# Side-chain replacements in a nanobody against a bacterial response regulatory domain

The nanobody covers a largely helical surface of a bacterial response regulatory domain-containing protein, where nonpolar side chains lie among charged residues and adjoining loops.

Target sequence: MSTTKSVKQILIVEDDRPMARALELKLNNSGFAAKAVNDGEEALMELEKNKYDLMLLDLVMPKLDGFGVMSALRTKKIKIPIIVSSNLSQESDVVRAKSLGAVDYFIKSDTPISEVVTHVKKILGI

Starting nanobody sequence: EVQLVESGGGLVQPGGSLRLSCAASGFNFDEWLMSWVRQAPGKGLEWVATIIWDGSFADYVDSVKGRFTISRDNAKKSLYLQMNSLRAEDTAVYYCARYAFTKSEAVYRGQGTLVTVSS

Folding the sequences together gives this model.
Amino acid sequence: MSTTKSVKQILIVEDDRPMARALELKLNNSGFAAKAVNDGEEALMELEKNKYDLMLLDLVMPKLDGFGVMSALRTKKIKIPIIVSSNLSQESDVVRAKSLGAVDYFIKSDTPISEVVTHVKKILGI
Amino acid sequence: EVQLVESGGGLVQPGGSLRLSCAASGFNFDEWLMSWVRQAPGKGLEWVATIIWDGSFADYVDSVKGRFTISRDNAKKSLYLQMNSLRAEDTAVYYCARYAFTKSEAVYRGQGTLVTVSS
């Protein structure tokens, strides 16, 4: 019965609309409840409004970038596992993201869409 | 290794149409978002369109919306761009790209195919 197992809630923070849609579809089809927002300010609003088990966070976004989101979460003392996405030109930014508390990362240009599910399951212990 | 080969470019009058094709090999095509990017003479790369892995969603730069259609055939490992109502400003080398992480930079792309729109 569904009452014996709760569905994990995933927040996707991604400003590229095709990628946001792809991640949402892939995770929802893999047994998660995924919702995408398109900038860091919306991400902070969403995290104050609803509980999530994990966040997939893009580093490069308009308004408030991924580093800004992580810094704001630390200030607000919001603890959520964060998997960061980046590209090849930003490897040092991924290292910095881990120093700010990100628990995993993937390089979008090197990561087939199905592998994102593997990253999420690994972090959630399932 | 990732290989992407574009074709279908050419000289066309304003208002005309062209269909670009891209043959992909060396990777699991149906696991990836695919994009078209273009480079006009003397300009940087410009994102044109992206389609997700199963073809169910696509997005376009505003200047081509309603005129261009991106599509894919995963069985044939092929990506397409139908370009209608072409304008002089569409003149560029068009590149097929495996997901352009930054819309102005394509890490994995082919050699390109030239589209010239001129009366």

All structures and outcomes are computed predictions, plausible but unverified by experiment. Numbering is sequential along each chain, and residues belong to the nanobody unless marked as the target's. Each mutant is made from, and compared with, the parent sequence, meaning the best design so far.

(1) Phe57 to Tyr in CDR2 is paired with Phe101 to Gly in CDR3. Phe57 rests against target Pro18 and Arg21, and Phe101 against target Asn87 and Lys108. Relative to the parent sequence, predicted binding improves, and both replacements are kept. Tyr57 retains the same partners. Gly101 makes little contact, but Ala100 gains a backbone hydrogen bond to target Asn87 and meets target Lys108 and Ser109. Removing the ring may let CDR3 settle closer, although neither replacement is tested alone.

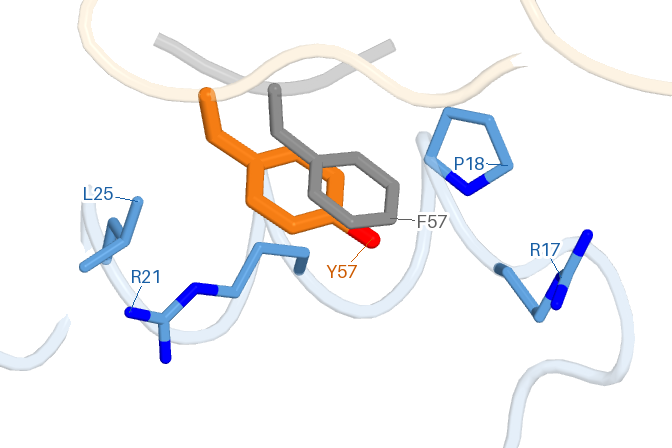
Phe57 to Tyr beside target Arg17, Pro18, Arg21 and Leu25, with the old side chain gray, the new one orange and target residues blue. Only one of the repeated predictions is pictured each time, with dashes for its possible hydrogen bonds; the text goes by what most predictions agree on, which may be fewer bonds.

(2) Trp53 to Thr shrinks a CDR2 side chain spanning target Ala22, Leu25, Lys26 and Ile113. The replacement is predicted to yield a better binder and is carried forward. Thr53 touches only target Ile113, while Lys103 gains a salt bridge to target Asp16. The bulky indole may carry a cost in fit that outweighs its contacts.

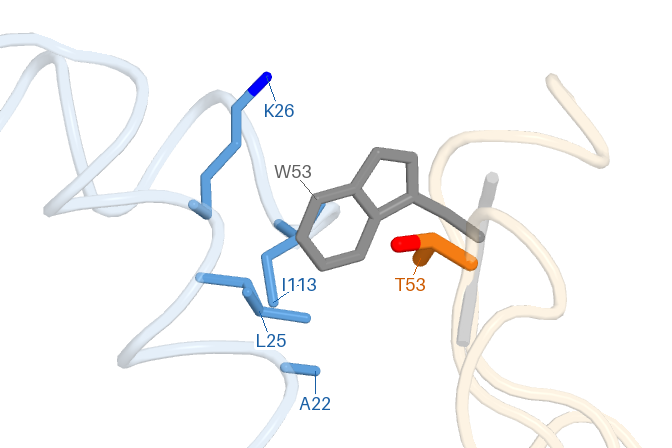
Trp53 to Thr beside target Ala22, Leu25, Lys26 and Ile113.

(3) Glu31 to Gln and Trp32 to Asn alter CDR1. Glu31 touches target Pro112 and hydrogen-bonds to target Ile113 and Ser114, while Trp32 lies along target Ser109 through Pro112. Modelled binding goes down sharply, and the parent sequence stands. Gln31 preserves the bonds to the target backbone, but Asn32 only grazes the surface. Loss of the broad indole is the likelier cause.

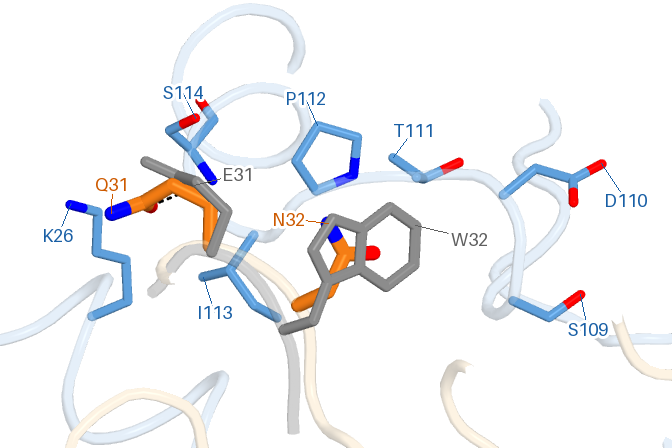
Glu31 to Gln and Trp32 to Asn beside target Ser109 through Ser114.

(4) Ile52 to Tyr in CDR2 accompanies Arg98 to Gln, Tyr99 to His and Gly101 to Asn in CDR3. Ile52 sits against target Pro18 and Ala22, Arg98 hydrogen-bonds to the backbone of target Ser109, Tyr99 bonds to target Asp16, and Gly101 makes scant contact. Together the replacements are expected to make the nanobody bind far worse, and none is kept. Tyr52 reaches toward target Leu25 and Lys26, His99 retains its bond, and Gln98 and Glu31 lose their bonds to the target backbone. The larger ring may push the nanobody off these anchors.

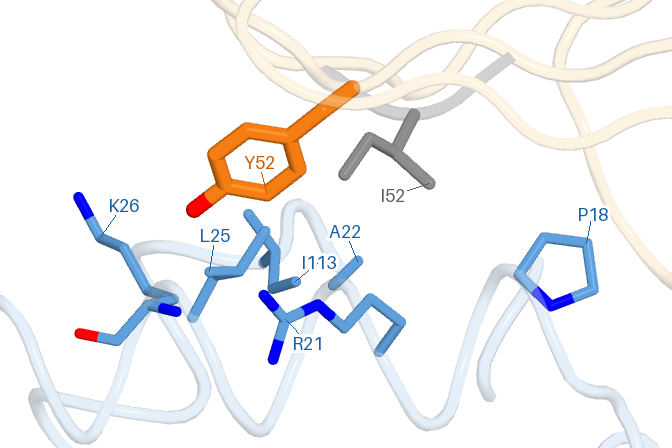
Ile52 to Tyr beside target Pro18, Ala22, Leu25 and Lys26.

(5) Ser104 to Leu changes a CDR3 residue with no lasting target contact. The change is computed to be roughly affinity-neutral and is not adopted. Leu104 also stays clear of the target. The salt bridge from Lys103 to target Asp16 disappears, suggesting that it contributes little.

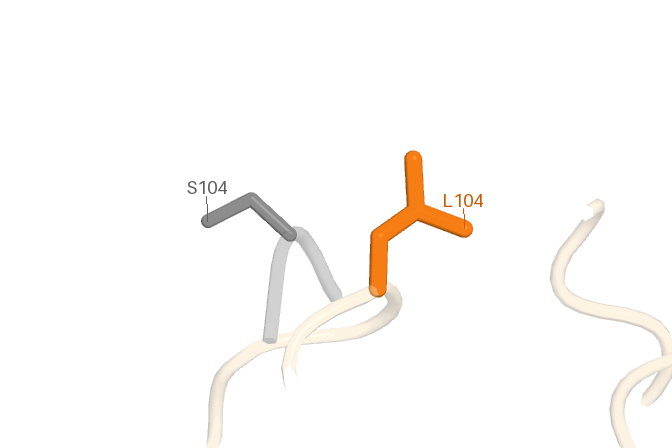
Ser104 to Leu, with no target residue near enough to be drawn.

(6) This mutant combines Glu31 to Asn, Trp32 to Tyr, Ala100 to Leu and Glu105 to Leu. The CDR1 pair covers target Ser109 through Ser114, Ala100 meets target Asn87 and Ser109, and Glu105 lies outside the interface. Predicted binding is severely impaired, so the parent sequence is retained. Leu100 preserves its contacts and Leu105 makes none, whereas Asn31 keeps only a bond to target Ser114 and Tyr32 touches only target Pro112. The reduced CDR1 contact probably accounts for the loss.

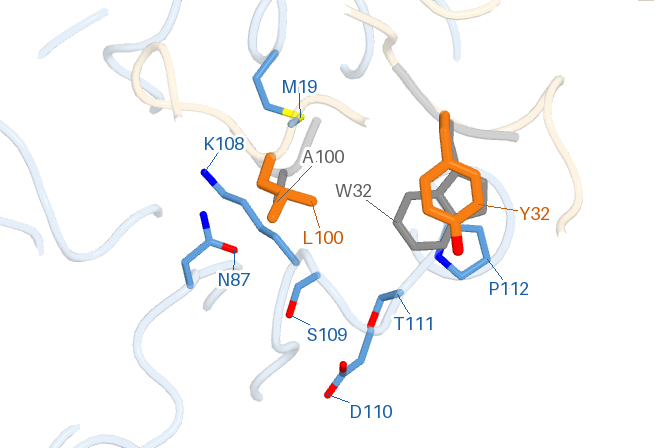
Ala100 to Leu and Trp32 to Tyr beside target Asn87 and Lys108 through Pro112.

(7) Ile52 to Phe alone enlarges the side chain facing target Pro18 and Ala22. Relative to the parent sequence, computed binding deteriorates greatly, and Ile52 stays. Phe52 leaves target Pro18 and lies against target Arg21, Ala22 and Leu25. Thr50 also loses target Pro18, and Glu31 loses its bonds to the target backbone. As in mutant 4, a ring here appears to disturb the seating of CDR1.

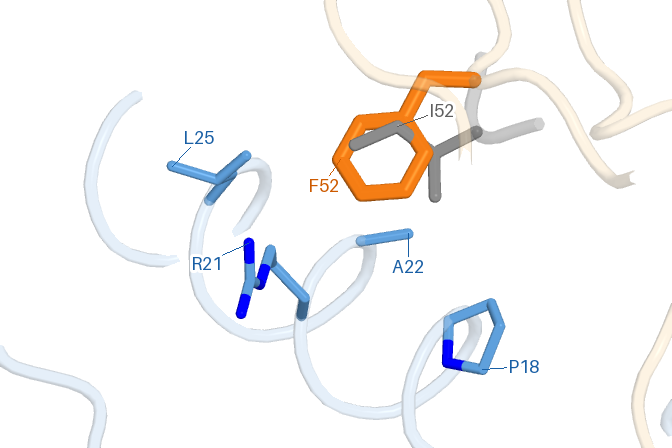
Ile52 to Phe beside target Pro18, Arg21, Ala22 and Leu25.

(8) Leu33 to Met alters the CDR1 residue lodged against target Pro18, Met19 and Ala22. It is predicted to leave a much poorer binder and is dropped. Met33 touches the same residues, but the backbone bond between Glu31 and target Ile113 is lost. Branched leucine may fit this nonpolar patch better than flexible methionine, though the contacts hardly explain so large an effect.

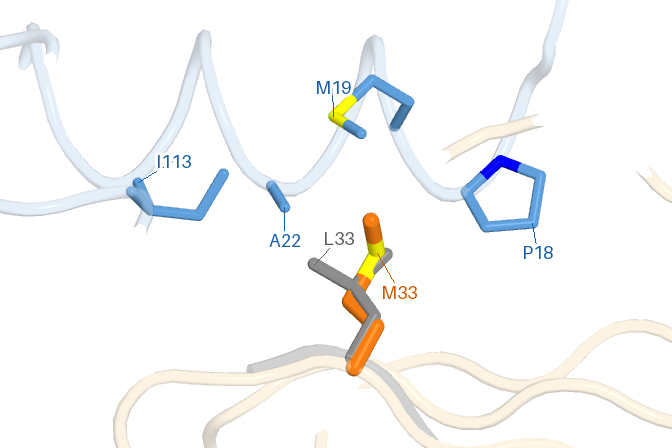
Leu33 to Met beside target Pro18, Met19, Ala22 and Ile113.

(9) Trp32 to His is combined with Tyr57 to Trp, Asp59 to Trp and Gly101 to Tyr. Trp32 covers target Ser109 through Pro112, Tyr57 and Asp59 share target Pro18, and Gly101 skims the surface. Predicted binding falls steeply, and the mutant is set aside. No reliable bound arrangement emerges, so new contacts cannot be assigned. Shrinking position 32 while adding bulk elsewhere may spoil the fit.

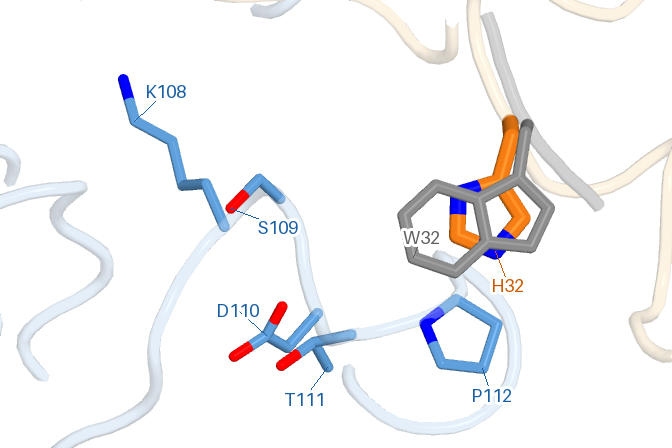
Trp32 to His beside target Lys108 through Pro112.

(10) The replacements are Asn28 to Asp, Thr53 to Tyr, Tyr57 to Phe and Thr102 to Ser. Asn28 has no stable partner, Thr53 touches target Ile113, Tyr57 meets target Pro18 and Arg21, and Thr102 brushes target Asn87. The mutant is expected to bind better and becomes the parent sequence. Tyr53 spans target Ala22, Leu25, Lys26 and Ile113 and hydrogen-bonds to the backbone of target Lys26. Phe57 adds contact with target Arg17, which also forms a salt bridge with Asp59. Asp28 and Ser102 gain no contacts, so the CDR2 pair plausibly matters more, although no replacement is isolated.

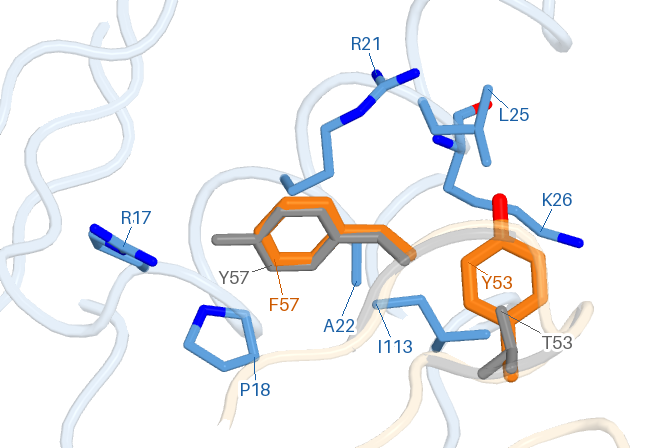
Tyr57 to Phe and Thr53 to Tyr beside target Arg17, Pro18, Leu25, Lys26 and Ile113.

(11) Trp32 to Tyr accompanies Ile52 to Glu, Gly101 to Phe and Tyr108 to Gln. Trp32 lines target Ser109 through Pro112, Ile52 meets target Pro18 and Ala22, and the others make glancing contacts. The combination is modelled as strongly affinity-reducing and is discarded. Tyr32 loses target Ser109, Phe101 meets target Asp16, and Glu52 forms a salt bridge with target Arg21, while Tyr53 loses target Leu25 and Lys26. New charge pairing apparently cannot offset the lost packing.

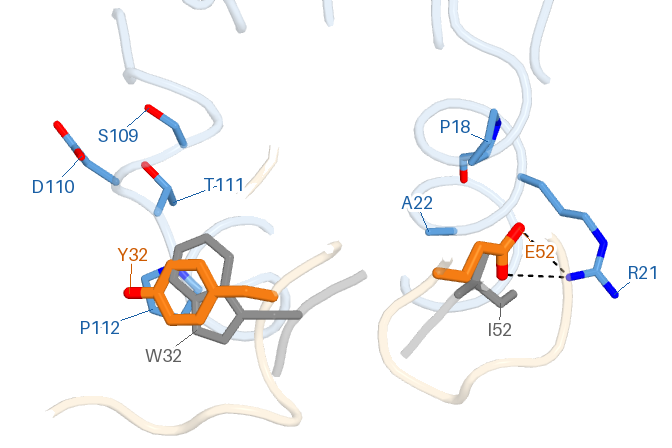
Trp32 to Tyr and Ile52 to Glu beside target Pro18, Arg21, Ala22 and Ser109 through Pro112.

(12) Ile52 to Glu is joined by Asp54 to Gly, Tyr99 to Phe and Glu105 to Gln. Ile52 contacts target Pro18 and Ala22, Tyr99 bonds to target Asp16, Asp54 grazes target Leu25, and Glu105 has no steady partner. Computed binding is greatly impaired, and the parent sequence stands. Glu52 retains only target Ala22, and Phe99, lacking a hydroxyl, forfeits the hydrogen bond. Both the missing bond and a charge against nonpolar surface may contribute.

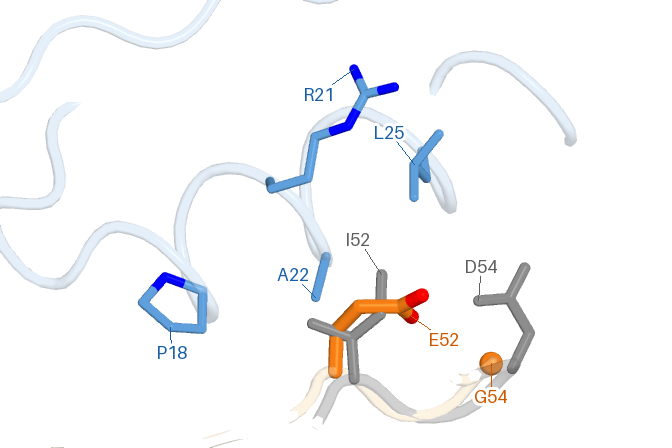
Ile52 to Glu and Asp54 to Gly beside target Pro18, Arg21, Ala22 and Leu25.

(13) Tyr99 to His exchanges the ring that touches and hydrogen-bonds to target Asp16. Predicted binding persists essentially unchanged, and Tyr99 is retained. His99 makes both interactions, suggesting that either polar ring suits this carboxylate.

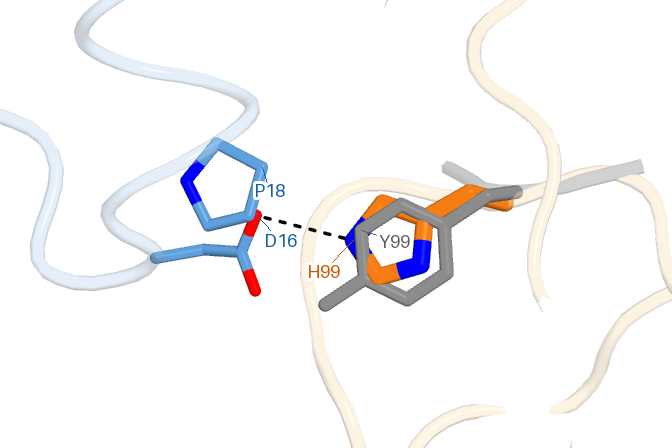
Tyr99 to His beside target Asp16 and Pro18.

(14) Tyr53 to Trp replaces the ring that covers target Ala22, Leu25, Lys26 and Ile113. It is predicted to give a poorer binder and is not kept. Trp53 covers the same residues but lacks the hydrogen bond to the backbone of target Lys26. Together with mutant 2, this suggests that bulk here pays off when accompanied by that bond.

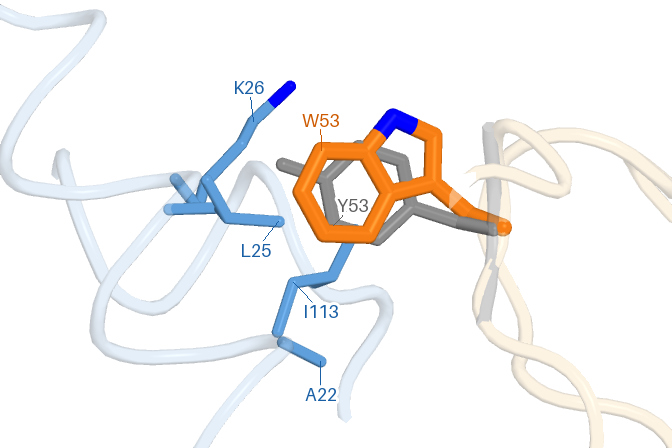
Tyr53 to Trp beside target Ala22, Leu25, Lys26 and Ile113.

(15) Asp59 to Trp and Arg98 to Ser replace two charged residues. Asp59 pairs with target Arg17 and touches target Pro18, while Arg98 bonds to the backbone of target Ser109. Modelled binding drops sharply, and neither is adopted. The nanobody shifts, placing Trp59 against target Gly101, Ala102 and Val103 and leaving Ser98 without a partner. Trp32, Leu33 and Thr50 also lose contacts, so one or both original residues probably help orient the nanobody.

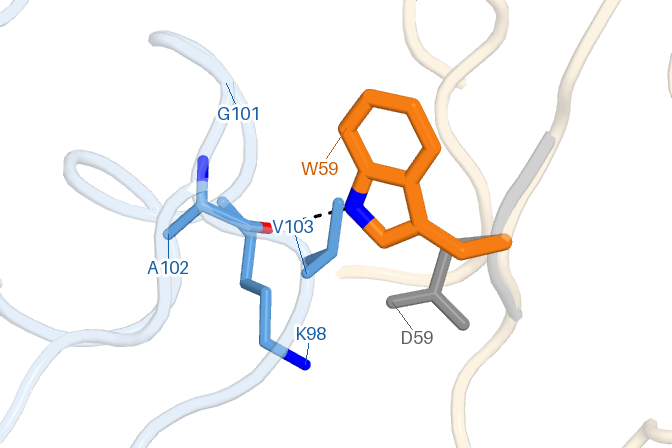
Asp59 to Trp, with the parent laid onto the new pose, beside target Lys98, Gly101, Ala102 and Val103.

(16) Tyr53 to Trp is paired with Glu105 to Met. Tyr53 bonds to target Lys26 and covers the surrounding patch, whereas Glu105 lies off the interface. Predicted binding is impaired, and the parent sequence remains. Trp53 again keeps the packing without the hydrogen bond, and Met105 finds no partner. The resemblance to mutant 14 points to position 53.

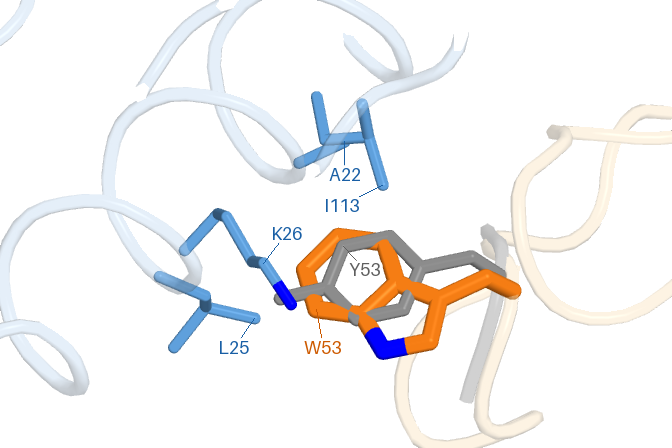
Tyr53 to Trp with target Ala22, Leu25, Lys26 and Ile113.

The best design overall is mutant 10, which is predicted to bind far better than the start. It carries Asn28 to Asp, Trp53 to Tyr, Phe101 to Gly and Thr102 to Ser, with position 57 back at Phe.

Final nanobody sequence: EVQLVESGGGLVQPGGSLRLSCAASGFDFDEWLMSWVRQAPGKGLEWVATIIYDGSFADYVDSVKGRFTISRDNAKKSLYLQMNSLRAEDTAVYYCARYAGSKSEAVYRGQGTLVTVSS

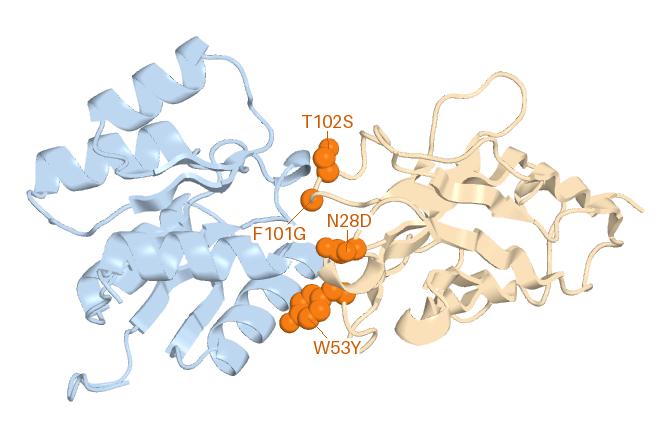
The final complex, with the target pale blue, the nanobody pale orange and side chains that differ from the start as orange spheres.

The predictions favor a binder that holds two neighboring target surfaces together. Against target Pro18 and Ala22, they favor branched aliphatic side chains, Leu33 and Ile52, flanked by Phe or Tyr at 57 and by Tyr53, which combines packing with a bond to the target backbone. Along target Ser109 through Ser114, they favor the broad ring of Trp32 and hydrogen bonds from Glu31 and Arg98. Asp59 suits target Arg17, Tyr or His at 99 suits target Asp16, and Gly101 seems to let Ala100 approach target Asn87.

The clearest replacements to avoid are Met at 33, Phe at 52 and Trp at 53. Mutants with several replacements also argue, less directly, against Glu or Tyr at 52, smaller residues at 32 and loss of Arg98 or Asp59. Added bulk or a new salt bridge is not favored when it displaces the existing packing and backbone hydrogen bonds.